Scientist: The target is a 4Fe-4S Wbl-type domain-containing protein from Intrasporangiaceae.

Target sequence: MGIGIDEFLEKRVRDDERLGREALAKMPTEDSRLLEASDGRVSATGWRILRDAALKREMIFSHDDYLELPADGRPPVVECVTCRELYPCQSLRIAVAVYADHPTYNPAWRPFEPDTRAD

Starting nanobody, numbered sequentially along the chain: QVQLQESGGGLVQAGDSLRLSCAASGRTDDVYVYGWFRQAPGKEREFVAGIFVVFGSTHYADFVKGRFTISRDNVKNTVYLQMNSLKPEDTAVYYCAAAETTTGPRKPEFYDYWGQGTQVTVSS

Colleague: The structures and effects on binding all come from a prediction model, so they are presumably reasonable guesses, but none is a measurement.

Scientist: What happens with glutamate in place of the binder's Gly104, in CDR3?

Colleague: Computed binding goes down sharply. Gly104 only grazes the target's Ile60 and Asp64, and with glutamate the model cannot place the binder reliably. A larger, negative side chain may be both crowded there and repelled by the aspartate. Glycine stays.

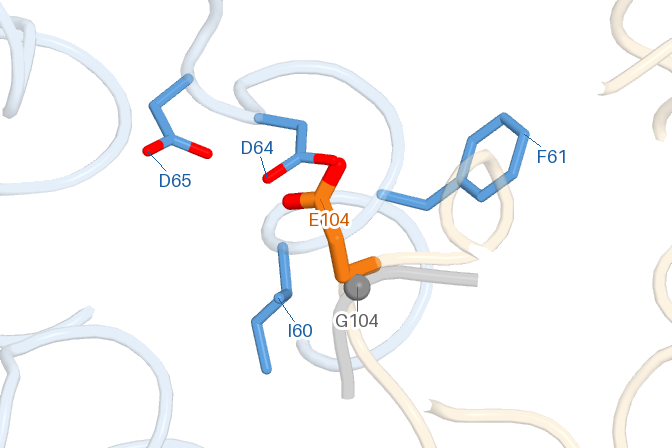
Glutamate in place of Gly104, laid onto the earlier pose near target Ile60, Phe61, Asp64 and Asp65, with the old residue gray, the new one orange and the target's residues blue. In every panel, a dashed line is a polar contact in that particular model; some don't hold up in repeat predictions, and the text doesn't count them.

Scientist: And valine in place of Arg106, in the same loop?

Colleague: That is predicted to diminish binding. Arginine lies against the target's Phe61, whereas valine finds no lasting contact, and the binder's His59 loses its hydrogen bond to target Glu58. Valine is probably too short to substitute, so we keep arginine.

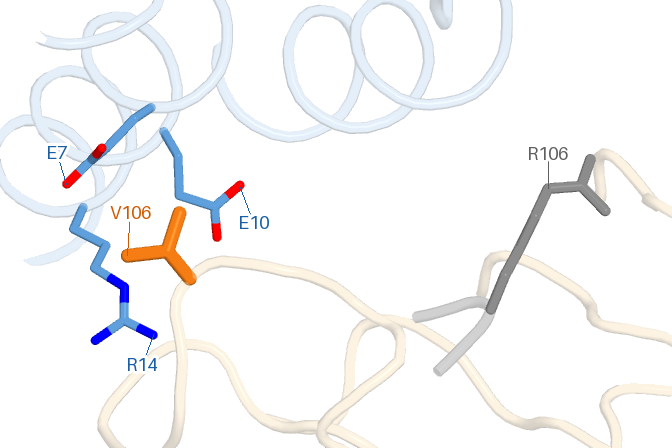
Valine in place of Arg106, with the old binder laid onto the new pose and target Glu7, Glu10 and Arg14 drawn.

Scientist: In CDR2, what about lysine in place of Phe55?

Colleague: Computed binding drops steeply, and the variant is set aside. The phenylalanine rests on Arg51, Ala54 and Leu55 of the target, while lysine yields no dependable pose. Losing a flat, nonpolar surface and bringing a positive charge near Arg51 could both contribute.

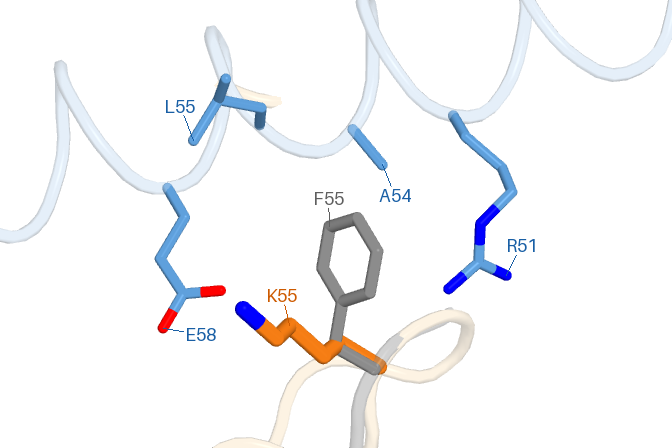
Lysine in place of Phe55, laid onto the earlier pose beside target Arg51, Ala54, Leu55 and Glu58.

Scientist: How does leucine in place of Thr101, in CDR3, fare?

Colleague: It is predicted to boost binding, and this variant becomes the working design. A backbone hydrogen bond to target Arg14 gives way to packing against Glu10, whose side chain has a nonpolar stretch that leucine can cover. The binder's His59 also gains contact with target Ser62, while its Phe55 leaves Leu55 and its Thr103 leaves Glu10. The benefit may lie in this wider resettling.

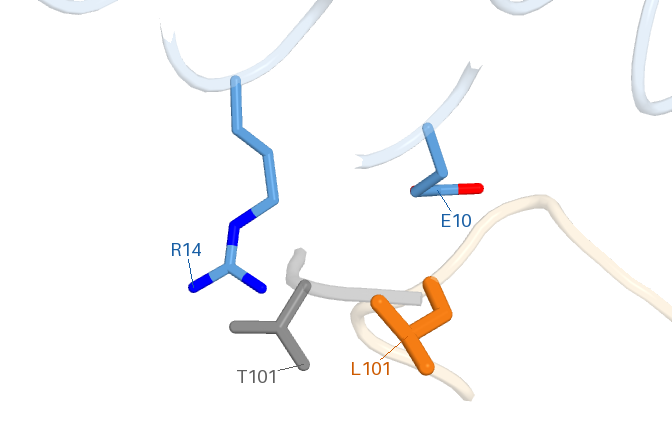
Leucine in place of Thr101, with target Glu10 and Arg14.

Scientist: What does valine in place of Ile51 do in CDR2?

Colleague: Computed binding holds about steady. Isoleucine merely brushes target Phe61, and valine makes no consistent contact, so the position seems peripheral. The binder's Phe55 regains target Leu55 and its Thr102 settles against Glu10, to no net benefit. Isoleucine remains.

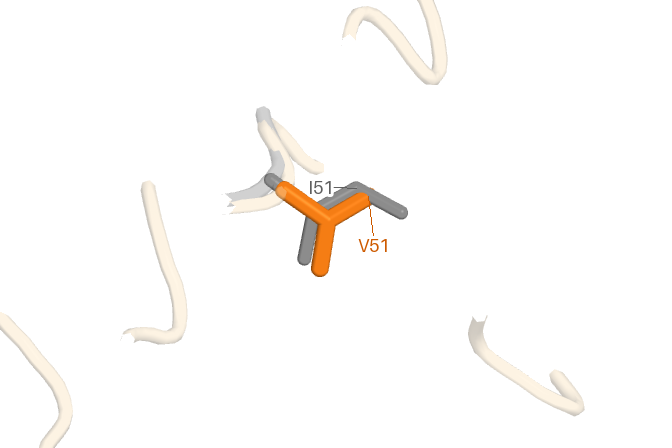
Valine in place of Ile51, with the old binder laid onto the new pose and no target residue close enough to draw.

Scientist: Suppose we put asparagine in place of the binder's Phe55.

Colleague: Computed binding goes down a long way. In the working design the ring lies against target Ala54 and Glu58, and with asparagine no convincing pose emerges. A short, polar side chain presumably cannot cover that stretch of helix, so phenylalanine stays.

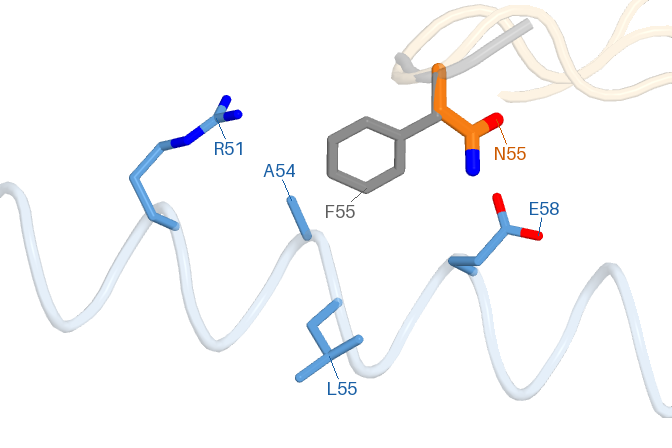
Asparagine in place of Phe55, laid onto the earlier pose beside target Arg51, Ala54, Leu55 and Glu58.

Scientist: And methionine in place of Phe55?

Colleague: This too is predicted to diminish binding greatly, and it is not kept. Methionine only skims target Arg51, Ala54 and Glu58. The binder's Tyr32 gains a hydrogen bond to target Arg57 and its Thr103 meets Glu10, but its His59 loses Ser62. Being nonpolar appears insufficient here: the ring's broad, rigid shape probably matters.

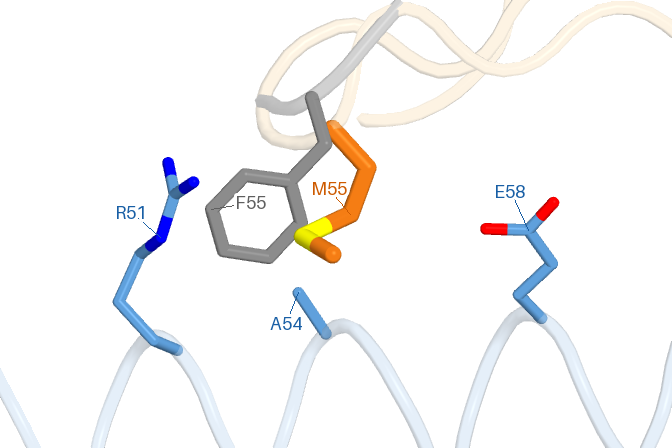
Methionine in place of Phe55, with the old binder laid onto the new pose and target Arg51, Ala54 and Glu58 drawn.

Scientist: What about serine in place of Phe52, also in CDR2?

Colleague: Computed binding goes up, and serine joins the working design. Phenylalanine presses against target Arg57, Glu58 and Phe61. Serine gives up Arg57, still touches Phe61 and forms a hydrogen bond to Glu58. A small hydroxyl group likely suits that carboxylate better than a bulky ring does.

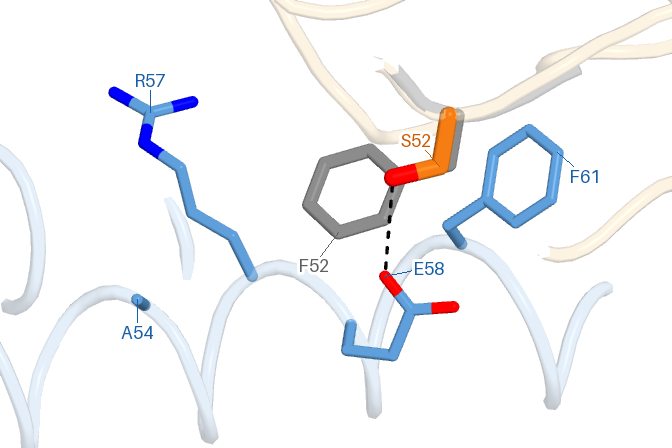
Serine in place of Phe52, among target Ala54, Arg57, Glu58 and Phe61.

Scientist: Back in CDR3, what comes of arginine in place of Lys107?

Colleague: Predicted binding is essentially unchanged, so lysine is retained. Lysine forms salt bridges with target Asp64 and Asp65, while arginine hardly reaches Asp65. The contacts don't explain why that loss costs so little, though keeping a positive charge near the acids may help.

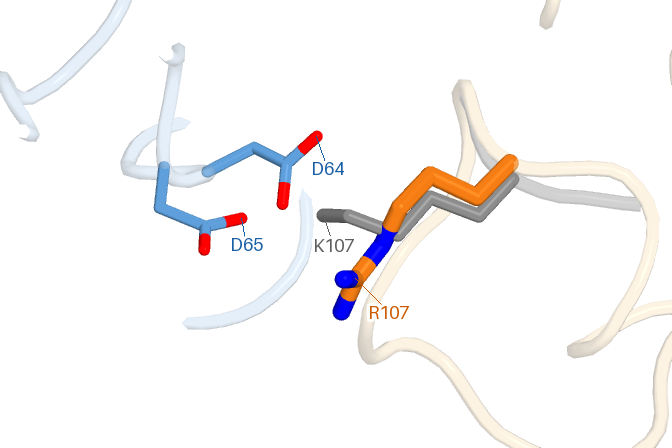
Arginine in place of Lys107, with target Asp64 and Asp65.

Scientist: Take two replacements together: threonine in place of the binder's Ser57, in CDR2, and threonine in place of its Leu101.

Colleague: Computed binding stays about level, and neither is adopted. At binder position 57, threonine repeats serine's hydrogen bond to target Glu58 and its contact with Phe61. At 101, packing on target Glu10 becomes a hydrogen bond, and the binder's Thr103 switches a side-chain hydrogen bond from Asp6 to Glu10. The two replacements could each be neutral, or they could cancel.

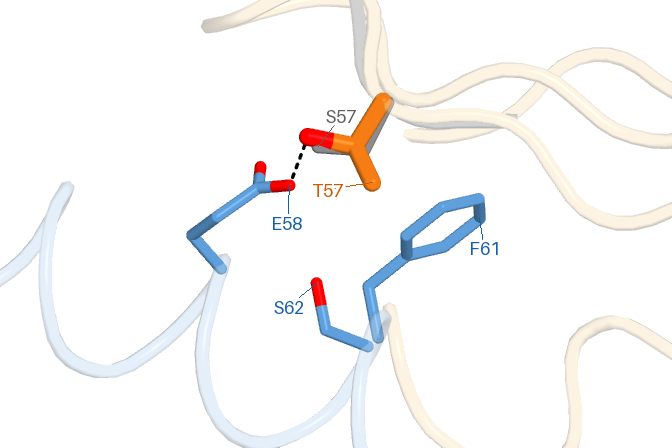
Threonine in place of Ser57, with target Glu58, Phe61 and Ser62.

Scientist: How about serine in place of Thr102 with leucine in place of Thr103, both in CDR3?

Colleague: The pair is predicted to boost binding and is carried forward. Ser102 keeps the backbone hydrogen bond to target Glu10 and the packing against Arg57 and Ile60, but its other hydrogen bond moves from Glu10 to Arg57. Leu103 gives up a hydrogen bond to target Asp6 and spreads across Asp6, Glu7 and Glu10. New hydrogen bonds also link binder Phe55, Asp62 and Glu100 to target Glu58, Tyr66 and Arg57, respectively. The loop may fit better between the helices, but neither replacement can be credited alone.

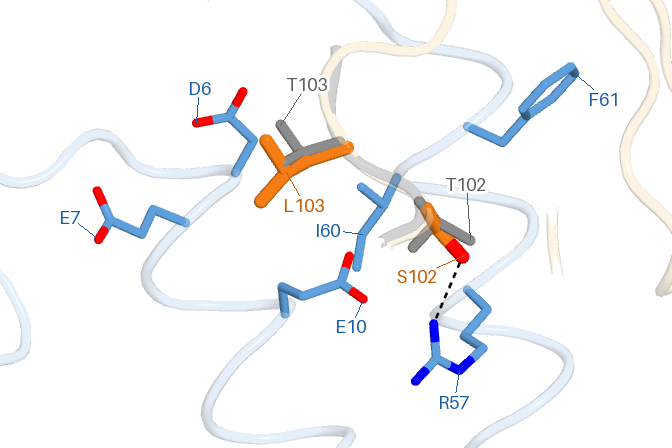
Serine and leucine in place of Thr102 and Thr103, with target Asp6, Glu7, Glu10, Arg57, Ile60 and Phe61.

Scientist: Further along the loop, what about phenylalanine in place of Pro105 with tryptophan in place of Arg106?

Colleague: Computed binding falls heavily, and both are discarded. Proline sits against target Phe61 and Asp64, and arginine now makes a salt bridge to Asp64 and a hydrogen bond to the backbone of Asp65. With the two aromatics, the model finds no trustworthy arrangement. Added bulk, lost charge and the loss of proline's rigidity are all possible causes.

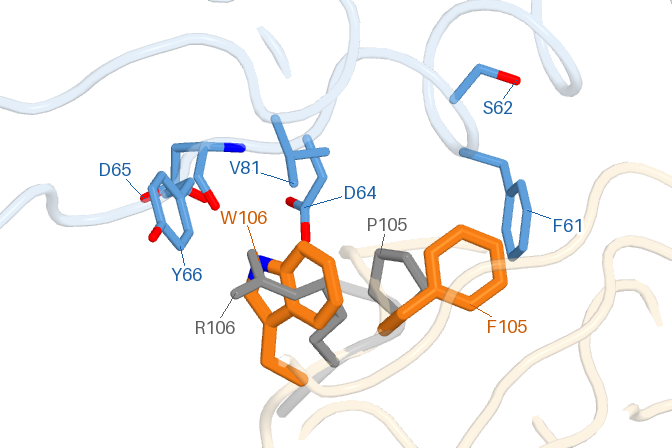
Phenylalanine and tryptophan in place of Pro105 and Arg106, laid onto the earlier pose near target Phe61, Ser62, Asp64, Asp65, Tyr66 and Val81.

Scientist: What does arginine in place of Lys107 do in the present working design?

Colleague: Again, computed binding scarcely moves. Lysine's salt bridge to target Asp65 gives way to a glancing contact with Asp6, and the binder's Asp62 loses its hydrogen bond to Tyr66. Those links appear dispensable, but arginine offers no advantage, so lysine stays.

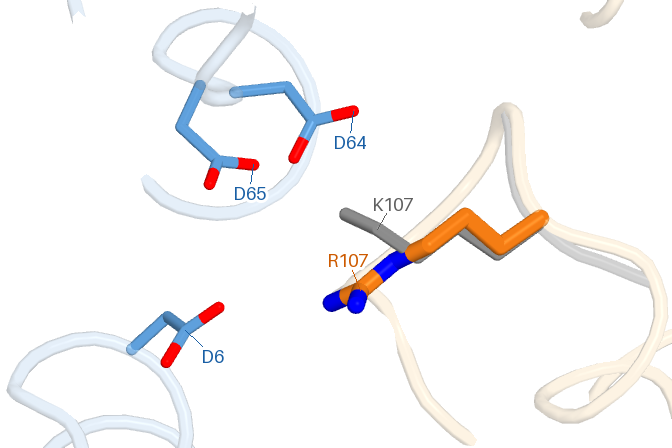
Arginine in place of Lys107, with target Asp6, Asp64 and Asp65.

Scientist: And arginine in place of the binder's Ser102?

Colleague: It is predicted to diminish binding severely, so serine is kept. Arginine forms salt bridges with target Asp6, Glu7 and Glu10, but abandons serine's place against Arg57 and Ile60. The binder's Leu103 shifts from Asp6 onto those two residues, and its Leu101 loses Glu10. The long side chain seems to force the loop out of position, and the salt bridges do not compensate.

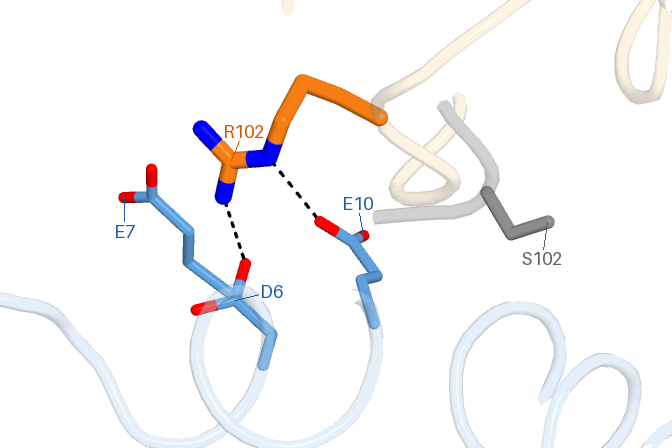
Arginine in place of Ser102, with the old binder laid onto the new pose and target Asp6, Glu7 and Glu10 drawn.

Scientist: What about threonine in place of Leu101, this time by itself?

Colleague: Computed binding goes up, making this the working design. Leucine's packing against target Glu10 and Arg14 is exchanged for a hydrogen bond to Glu10, and the binder's Phe55 gains contact with Ala54. Hydrogen bonds from binder Asp62, Glu100 and Leu103 disappear, so the contacts only partly explain the gain. This reverses an earlier favorable replacement, which suggests that the preference at 101 depends on the changes since made at 52, 102 and 103.

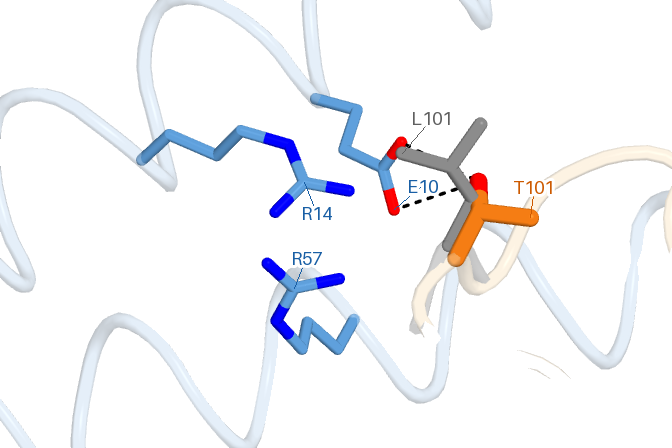
Threonine in place of Leu101, with target Glu10, Arg14 and Arg57.

Scientist: How does tyrosine in place of Ser102 turn out?

Colleague: Computed binding goes down drastically, and serine stays. Tyrosine keeps the backbone hydrogen bond to target Glu10 and lies against Arg57, Ile60 and Phe61, but loses the hydrogen bond to Arg57. In CDR2, the binder's Val54 leaves target Ala54 and its Ser57 loses a backbone hydrogen bond to Glu58. As with arginine, a large side chain here seems to displace other parts of the binder.

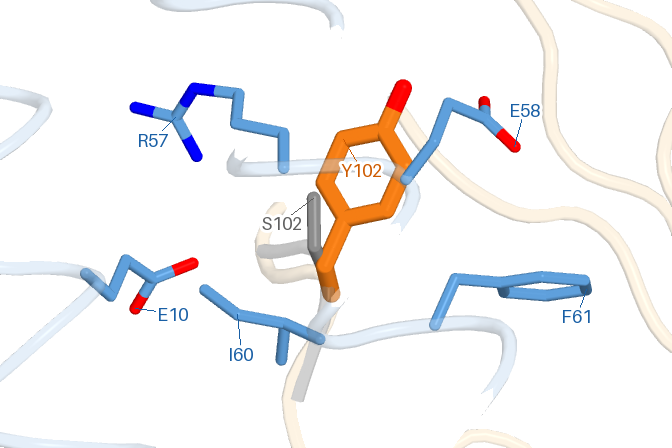
Tyrosine in place of Ser102, with target Glu10, Arg57, Glu58, Ile60 and Phe61.

Scientist: And tyrosine in place of the binder's Pro105?

Colleague: That is predicted to diminish binding, so proline remains. Tyrosine touches the same target residues, Phe61 and Asp64, and the binder's Asp62 and Arg106 pick up contacts with Tyr66. However, its Ser57 and His59 lose hydrogen bonds to target Glu58 and Phe61. Compact proline probably lets CDR2 sit closer to that helix.

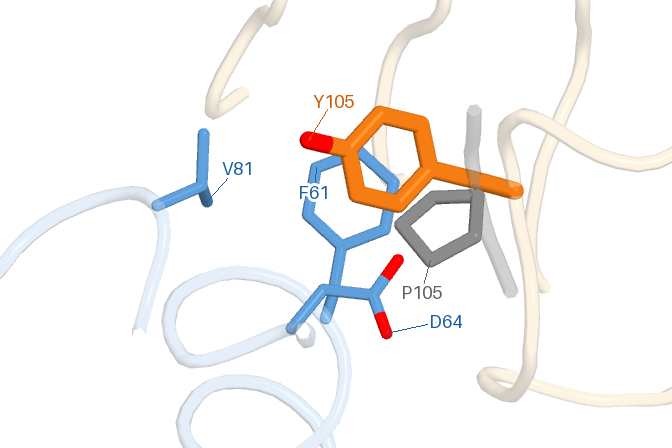
Tyrosine in place of Pro105, with target Phe61, Asp64 and Val81.

Scientist: What happens with tryptophan in place of Phe55 together with tyrosine in place of Thr101?

Colleague: Computed binding goes down, and neither is taken up. Tryptophan trades target Ala54 for Leu55 while staying on Glu58, where it adds a backbone hydrogen bond. Tyrosine lies against target Glu10 and Arg14 but loses threonine's hydrogen bond to Glu10. Either replacement, or both, could be responsible.

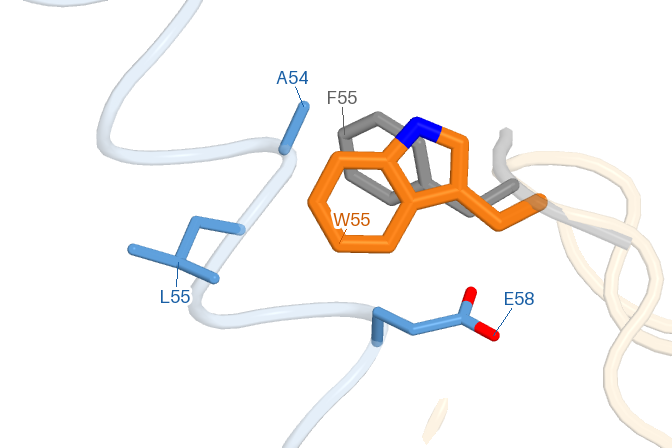
Tryptophan in place of Phe55, with target Ala54, Leu55 and Glu58.

Scientist: Which design is the best overall?

Colleague: The working design, with serine in place of Phe52, serine in place of Thr102 and leucine in place of Thr103. Its computed binding is far above that of the starting nanobody, and its interface is predicted with confidence.

Its sequence: QVQLQESGGGLVQAGDSLRLSCAASGRTDDVYVYGWFRQAPGKEREFVAGISVVFGSTHYADFVKGRFTISRDNVKNTVYLQMNSLKPEDTAVYYCAAAETSLGPRKPEFYDYWGQGTQVTVSS

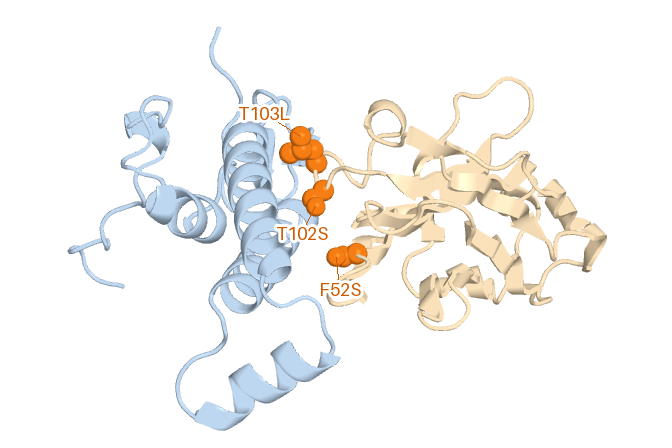
The whole final complex, with the target pale blue, the binder pale orange and the side chains that differ from the start as orange spheres.

Scientist: So what does this target want from a binder?

Colleague: The predictions favor close coverage of the target helix from Ala54 to Ser62. The binder's Phe55 lays a ring over Ala54 and Glu58, its Ser52 and Ser57 offer hydroxyl groups to Glu58, and its Val33, His59 and Pro105 gather around Phe61.

In CDR3, they favor a small polar residue at 102, linking target Glu10 and Arg57. With Ser102 and Leu103 in place, the leucine covering target Asp6 and Glu7, threonine is preferred to leucine at 101. Arg106 supplies a long, positive side chain for target Asp64, while 107 accepts lysine or arginine.

They argue against non-aromatic replacements at binder position 55, bulky side chains at 102 or 105, glutamate at 104 and valine at 106. On this acidic surface, even new salt bridges are not expected to help if they come with a displaced loop.